Substitutions in a minibinder against a PASTA domain-containing protein

The starting design was a 66-residue minibinder that lay with its N-terminal loop and first helix against a PASTA domain-containing protein from Actinotignum timonense. Nothing was tested at the bench, and all structures and effects on binding were computed.

Target sequence, possibly one domain of the protein: MPELATGLTQARSQMEALGLTVETEVRGGNGAAPGTVLGSDPEAGSRVRPGSTVELLVAGAAPDSTVPDVADMAEAEARAVLEKAGFQVQVRYRETRAAAPGTVLRQDPGPGVSAAPGQKVTLIIAAR

Starting binder sequence: NNGYIDMKLVMMLVPTIQMFSDMQDTVRRLGKELGDEKRAKRIIKEIAKIMEKRQAEIIKEIKAAQ

Computed backbone of the complex, before any changes:
């Protein structure tokens, strides 16, 4: 579970001072900045008694944070693509004859997976 | 009703607090980067005052609508 932003922690404290218990559920990207409140349960328009537990749905990832497919790219190209998309790149090398040296064999997380801004993407690069 | 809390209050207060907290974090970071943490602390205190005023306004508005 991603760490709660400082502002959300302060908001929880204020809601508790008003008599509510606040729980949060983190969801993947919806185009909202991480920590943005996407909704609540009970929903806006409802009324609750003091002491009630309310749940806030919060964004856990930045918009468009799906991991690009960089398989078969050269290491430098793959790094550029991933860094432009907002990810940190870590490389590991594997000796193989299955691909030209310097070629991305695998990535983790895989292509299309939602990931937080700044999340590490590990590339397995062919070596001689 | 008299003891109820309108969820509109929650949905207005939480983003407001988040916004001011984000501003304070930005000022704190800049103060550290620029070597002027005393000025940053003063600005953070002023942001807190503004935040408290906005929270009170929101609470008053919601109670008036009940």
């Amino acid at each position: 579970m991603p760490e709660l932003a400082t502002g959300l922690t302060q908001a929880r404290s204020q809601m508790e001072a008003l008599g509510l218990t606040v729980e949060t559920e983190v969801r993947g990207g919806n185009g909202a900045a991480p920590g943005t409140v996407l909704g609540s349960d009970p929903e806006a328009g409802s009324r609750v008694r003091p002491g009630s537990t309310v749940e806030l749905l919060v964004a856990g990832a930045a918009p468009d944070s799906t991991v690009p497919d960089v398989a078969d790219m050269a290491e430098a190209e793959a790094r550029a693509v991933l860094e432009k998309a907002g990810f940190q790149v870590q490389v590991r090398y594997r000796e193989t004859r299955a691909a030209a040296p310097g070629t991305v064999l695998r990535q983790d997380p895989g292509p299309g997976v939602s990931a937080a801004p700044g999340q590490k993407v590990t590339l397995i690069i062919a070596a001689r | 009703n008299n003891g109820y809390i309108d969820m509109k209050l929650v949905m207005m207060l939480v983003p407001t607090i988040q916004m001011f907290s984000d501003m304070q974090d930005t000022v704190r970071r800049l103060g550290k980067e620029l070597g002027d943490e005393k000025r940053a602390k003063r600005i953070i205190k002023e942001i807190a005052k503004i935040m408290e005023k906005r929270q009170a306004e929101i609470i008053k508005e919601i109670k008036a609508a009940q």

In the binder's loop, Y4 and I5 ran alongside target residues R47 to P50. Along the first helix, binder M7, V10, M11 and V14 covered a largely nonpolar patch that included target M15, V37, V54 and L56. Farther on, binder I17, Q18 and S21 met the target helix between G7 and Q14. Each mutant was compared with the reference, meaning the best design up to that point. All substitutions were in the binder.

The first mutant was N1->V/V14->S. N1 in the loop had no steady contact, while V14 in the first helix sat against target A11, M15, V37 and L56. The predicted consequence was greatly weakened binding, with no reliable placement on the target. A polar serine probably suited that nonpolar patch poorly, although the two substitutions were not separated.

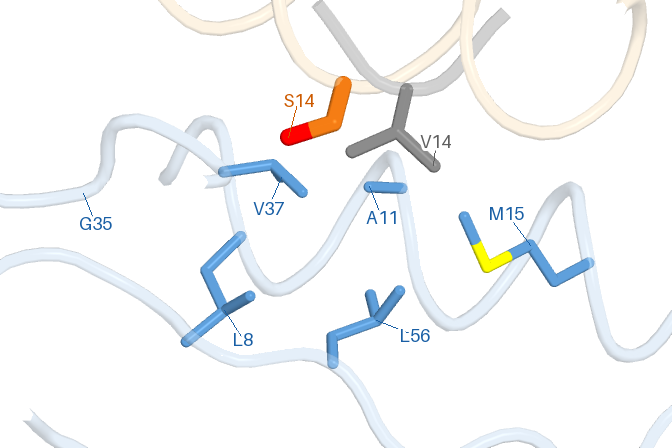
V14->S, with the old side chain in gray, the new one in orange, and target residues including A11, M15, V37 and L56 in blue. Throughout, dashed lines are the polar contacts of just the one model drawn; the text goes by what most predictions agree on, which may be fewer bonds.

M7->F changed a residue at the start of the first helix that touched target P42, A44, S46, V48 and V54. When it came to this mutant, modelled binding got far worse. No convincing bound arrangement emerged, perhaps because a rigid ring was harder to accommodate than flexible methionine.

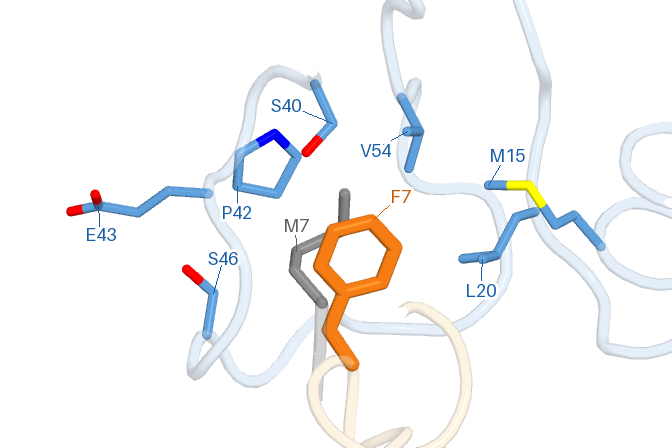
M7->F among target M15, S40, P42, S46 and V54.

G3->K/L13->F was built from the reference, in which loop residue G3 grazed target V48, R49 and P50 and helix residue L13 leaned on target M15. It was predicted to be much the weaker binder, and its position was uncertain. Losing glycine's backbone freedom or adding bulk beside target M15 could each have been responsible.

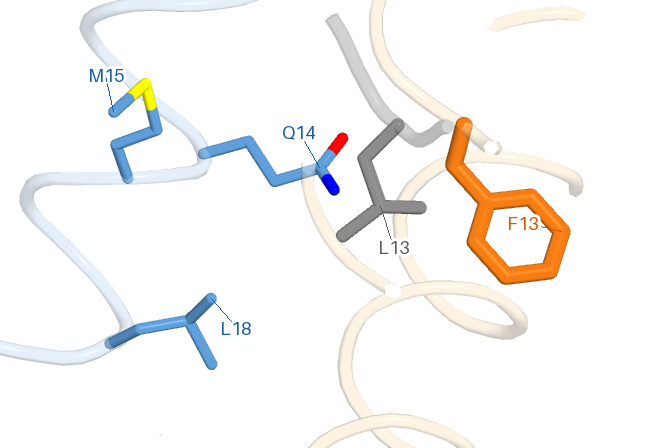
L13->F near target Q14, M15 and L18.

I17->L altered a first-helix residue resting on target Q10, A11 and Q14. The computed consequence was roughly preserved binding. Leucine kept Q10 and A11 but let go of Q14, while contacts elsewhere were both gained and lost. A nonpolar side chain of equal size seemed acceptable, but the reference stayed unchanged.

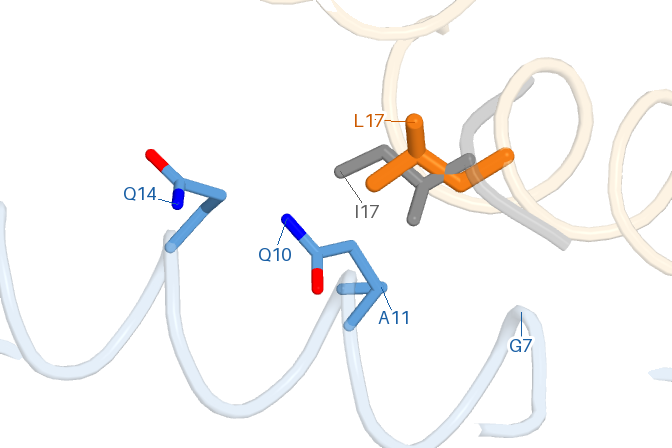
I17->L beside target G7, Q10, A11 and Q14.

Q24->E put a negative charge on the first helix, where glutamine had only brushed target Q10. Here, predicted binding got better, and the mutant became the reference. E24 itself made no steady contact. Elsewhere, binder Q18 gained packing and a hydrogen bond to the backbone at target V37, and binder I62 reached target L18, while binder M7, M11 and L13 lost some packing. The benefit may have been indirect, through a small change in how the binder sat.

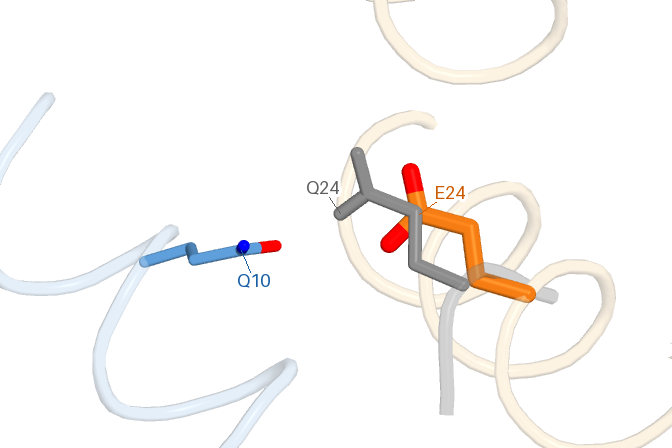
Q24->E near target Q10.

Y4->I was made from this reference, replacing a loop tyrosine that lay along target R47, V48 and R49 and hydrogen-bonded to R49. It was modelled as neither clearly stronger nor weaker, and was not kept. Isoleucine touched the same residues without the hydrogen bond, suggesting that neither that bond nor the ring was essential.

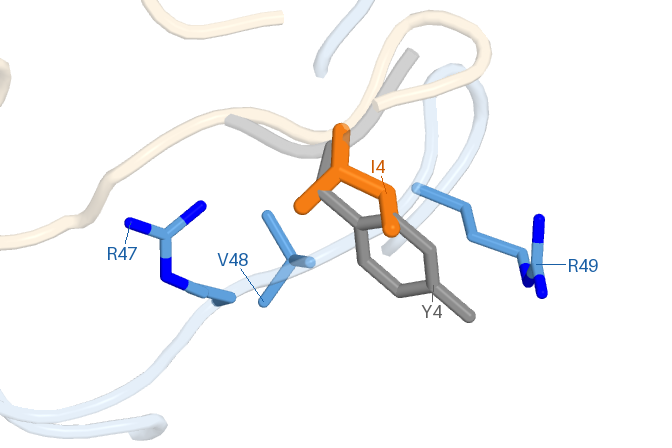
Y4->I alongside target R47, V48 and R49.

M7->T/Q55->N changed both helices. M7 had contacted target A44, S46, V48 and V54, whereas Q55 in the second helix scarcely reached target Q14. The predicted result was sharply weakened binding, without a dependable pose. Threonine may have been too small and polar for the site, though a contribution from Q55->N could not be excluded.

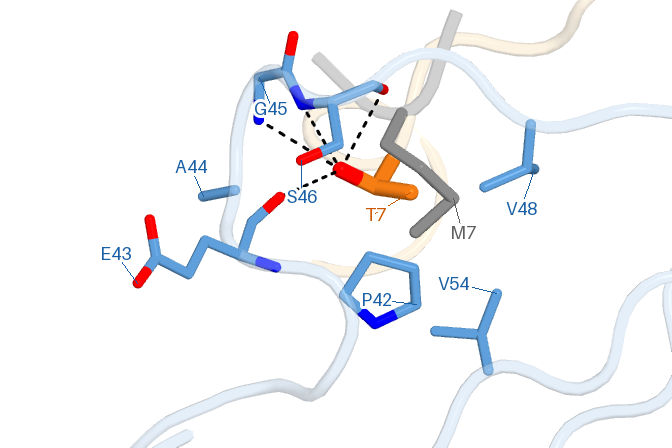
M7->T among target A44, S46, V48 and V54.

I5->E replaced a loop residue that nestled against target L20 and P50 and shared a backbone hydrogen bond with target V48. With this substitution, computed binding got far worse, and the binder could not be placed with confidence. The likely cost was stripping water from a charged group at a nonpolar site with no partner for it.

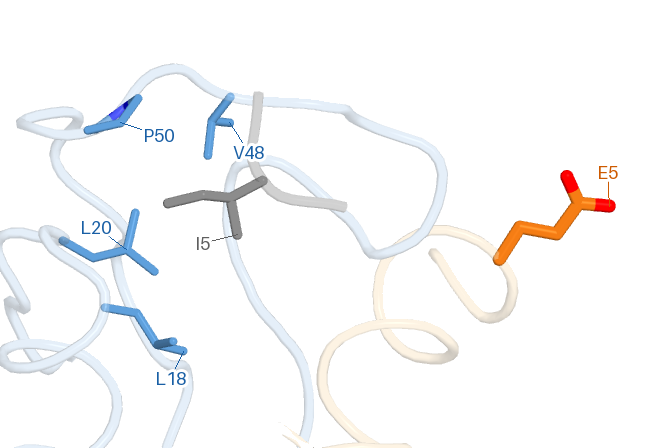
I5->E, laid onto the earlier design's pose, with target L18, L20, V48 and P50.

Y4->E/P15->A was built from the reference, where Y4 still lay along target R47 to R49 and P15 in the first helix had no steady contact. It was predicted to be the stronger binder, and both substitutions were carried forward. E4 kept the packing and exchanged the hydrogen bond to R49 for a salt bridge and a backbone hydrogen bond to R47. Binder D6 also paired with R47, and binder M11 reached target L56. Charge complementarity plausibly helped, but replacing proline may also have steadied the helix.

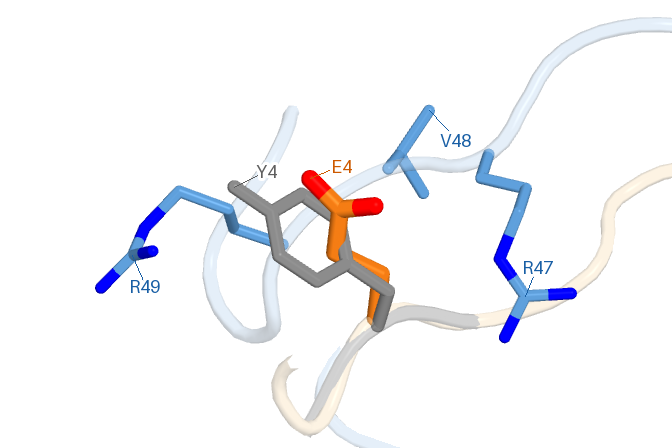
Y4->E alongside target R47, V48 and R49.

M7->I/M51->S removed the methionine lying against target A44, S46, V48 and V54, and another in the second helix that skimmed target Q10. The modelled consequence was strengthened binding, making this the reference. I7 lost V54 but kept the other contacts, including a backbone hydrogen bond to S46, and S51 had no steady partner. The contacts did not explain the gain. A compact, less flexible side chain at position 7 might have helped, but neither substitution was tried alone.

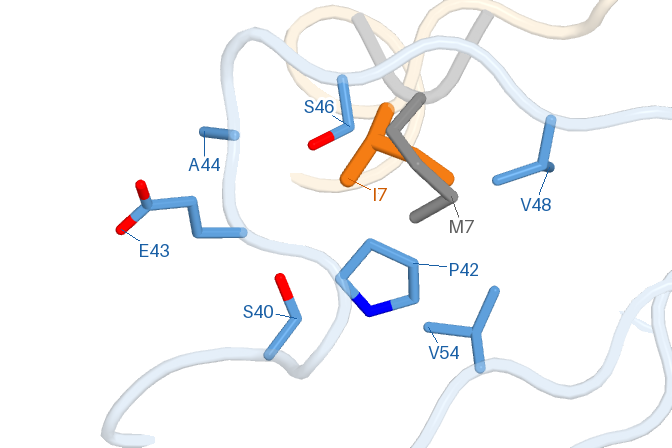
M7->I among target P42, A44, S46, V48 and V54.

I7->L/K63->I changed the isoleucine on target A44, S46 and V48, along with a second-helix lysine that grazed target L18. For this pair, predicted binding got worse. L7 additionally reached target P42 and V54, while I63 made no steady contact. Touching more of the target was evidently not enough. Leucine's branching may have fitted less well, or the lysine may have been missed.

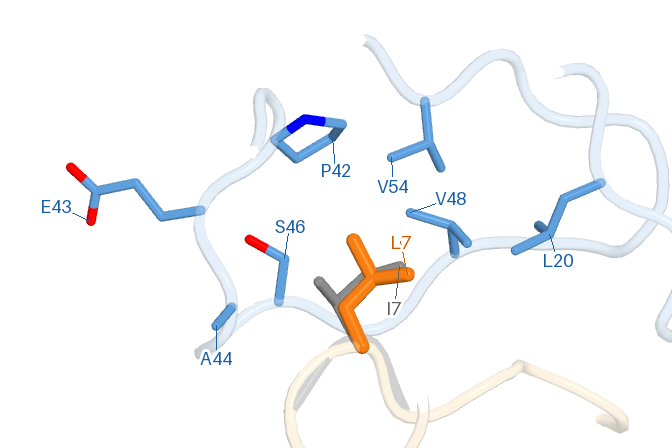
I7->L among target P42, A44, S46, V48 and V54.

E4->M/Q18->F came from the same reference, in which E4 paired with target R47 and Q18 in the first helix hydrogen-bonded to the backbone of target G35 and V37. It was computed to be a far weaker binder. M4 kept the loop packing without the salt bridge. F18 touched target L4, G7, L8, G35 and V58, and binder S21 lost its hydrogen bond to G7. The added nonpolar contact apparently could not replace the polar interactions, though each substitution's share was unknown.

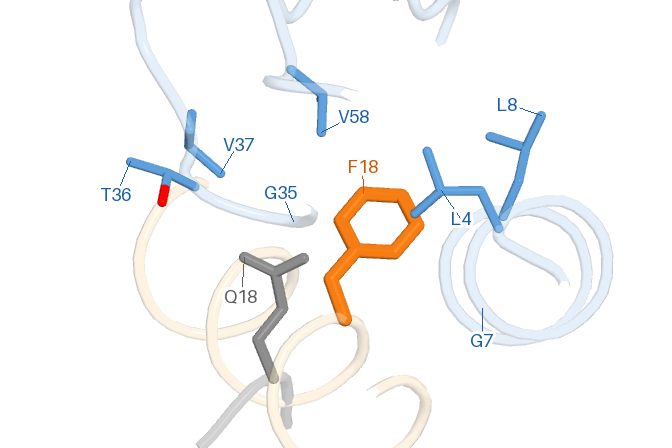
Q18->F with target L4, G7, L8, G35, V37 and V58.

I7->F/R29->Y placed aromatic rings in the first helix, where I7 touched target A44, S46 and V48 and R29 had no steady contact. The expected consequence was weakened binding. F7 spread to target M15, S40, P42 and V54 but left V48, Y29 stayed free of the target, and binder D6 lost its salt bridge. Together with the earlier M7->F, this suggested that a ring was too bulky at position 7.

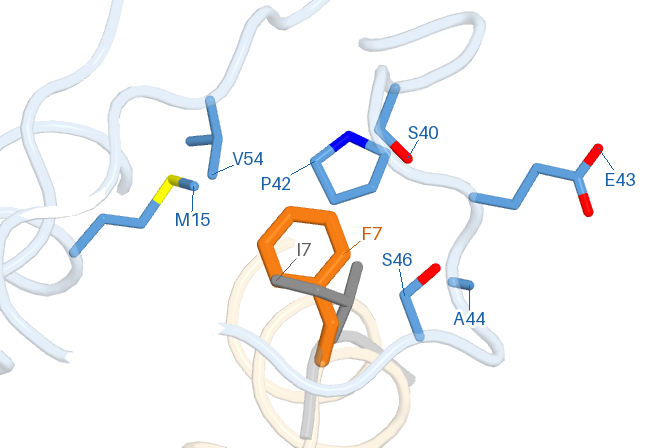
I7->F among target M15, S40, P42, A44 and V54.

R28->K kept the positive charge of a first-helix residue that rested on target L4. When it came to binding, the prediction got far worse. Lysine made no steady contact with the target. Arginine's longer reach and flat guanidinium group may have supplied packing that lysine could not, although the visible change was small for so large an effect.

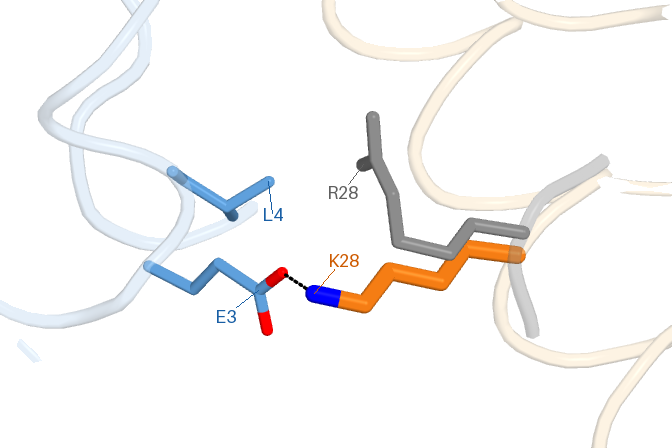
R28->K near target E3 and L4.

N1->Q/I5->Q was built from the reference, whose N1 brushed target R47 and whose I5 sat against target L20 and P50. It was modelled as much the weaker binder. Q1 still only brushed R47. Q5 kept the backbone pairing with target V48 and hydrogen-bonded to the backbone of target L18, but left L20 and P50, and the salt bridge from binder D6 disappeared. As with I5->E, a polar side chain seemed a poor match for this spot.

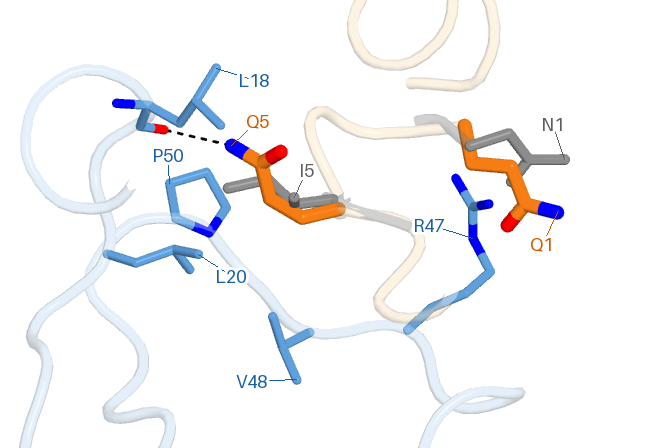
N1->Q/I5->Q with target L18, L20, R47, V48 and P50.

D6->S/I17->L changed the loop aspartate paired with target R47 and the isoleucine lying on target G7, Q10, A11 and Q14. The predicted consequence was greatly weakened binding. S6 only skimmed target S46 and R47, L17 kept just Q10 and A11, and binder V14 lost target M15. Because I17->L alone had been about neutral, the missing salt bridge was the likelier cause, although that comparison used an earlier reference.

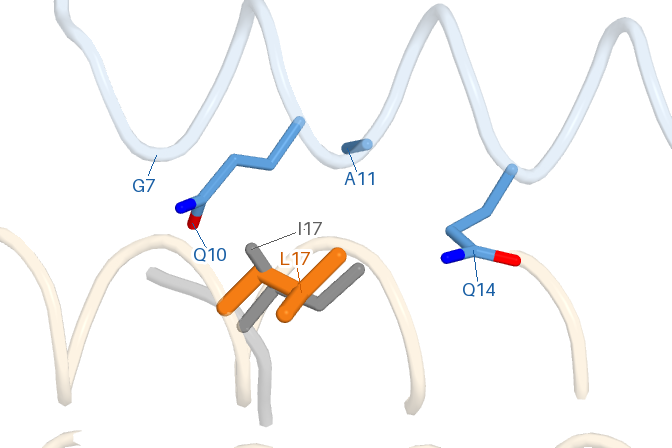
I17->L beside target G7, Q10, A11 and Q14.

I17->T put a smaller, polar residue at that same position against target G7, Q10, A11 and Q14. In this case, computed binding got worse. Threonine retained Q10 and A11 and hydrogen-bonded to Q14, but no longer packed against G7 or Q14. The new bond probably did not repay the lost nonpolar surface.

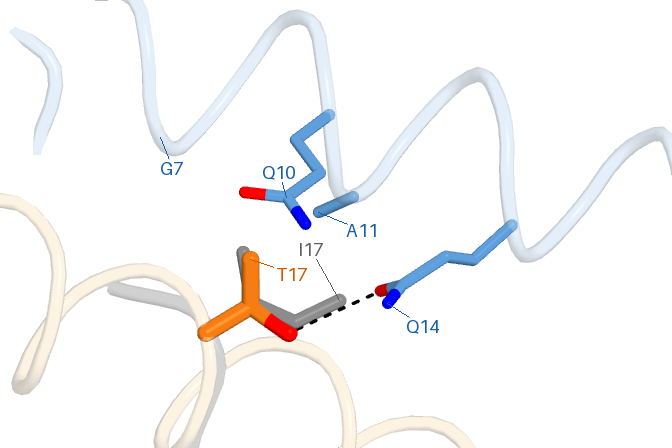
I17->T beside target G7, Q10, A11 and Q14.

N1->R/M11->Q was made from the reference, where N1 grazed target R47 and M11 in the first helix covered target G39, S40 and L56. It was predicted to be a far weaker binder. R1 had no steady contact. Q11 touched target V37 and hydrogen-bonded to S40 but lost G39 and L56, while binder Q18 lost its bond to the V37 backbone. An amide likely suited this patch less well than methionine, though positive charge near target R47 could also have hurt.

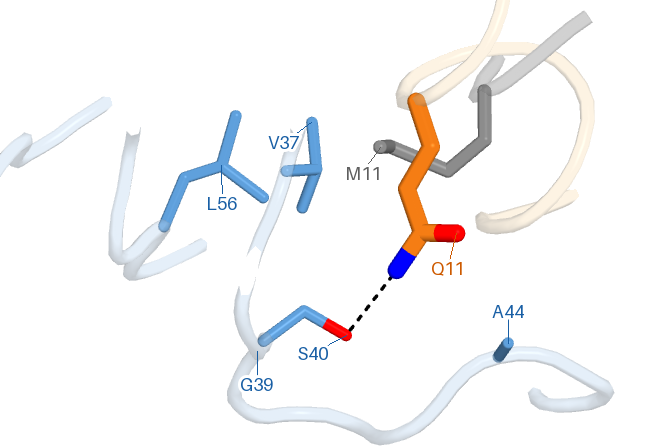
M11->Q among target V37, G39, S40, A44 and L56.

The best design overall carried Y4->E/M7->I/P15->A/Q24->E/M51->S. It was predicted to bind far better than the starting design, with a confidently modelled interface.

Final binder sequence: NNGEIDIKLVMMLVATIQMFSDMEDTVRRLGKELGDEKRAKRIIKEIAKISEKRQAEIIKEIKAAQ

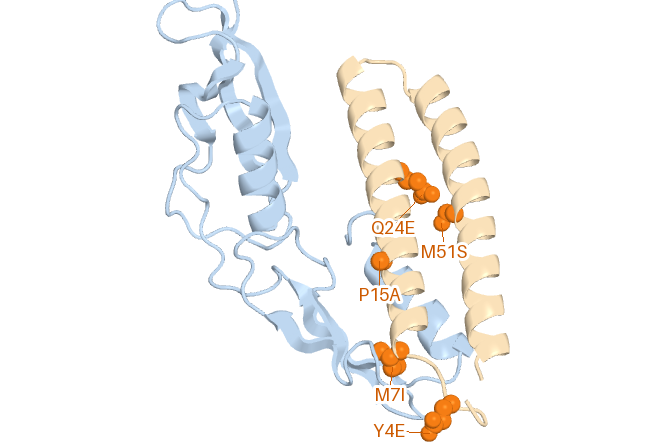
The whole final complex, with the target in pale blue, the binder in pale orange and the side chains that differ from the start as orange spheres.

Against this target, the predictions favored a binder loop with acidic residues at positions 4 and 6 facing target R47, and a nonpolar I5 between them on target L20 and P50. Backbone hydrogen bonds from binder positions 5 and 7 to target V48 and S46 aligned this stretch. In the first helix, the favored design had a compact isoleucine at 7 and nonpolar side chains at 10, 11, 14 and 17, covering target A11, M15, V37, L56 and their neighbors. Beyond these, it had Q18 and S21 hydrogen-bonding to the target backbone and R28 reaching target L4. Binder A15, E24 and S51 came with predicted gains despite having no steady contact.

The predictions disfavored polar or charged side chains at binder positions 5 and 17, an aromatic ring at 7, and lysine at 28. With less certainty, because the substitutions came in pairs, they also disfavored polar residues at 7, 11 and 14, loss of the loop's acidic residues, and phenylalanine at 18. Matching the shape and chemistry of each site appeared to matter more than touching more of the target.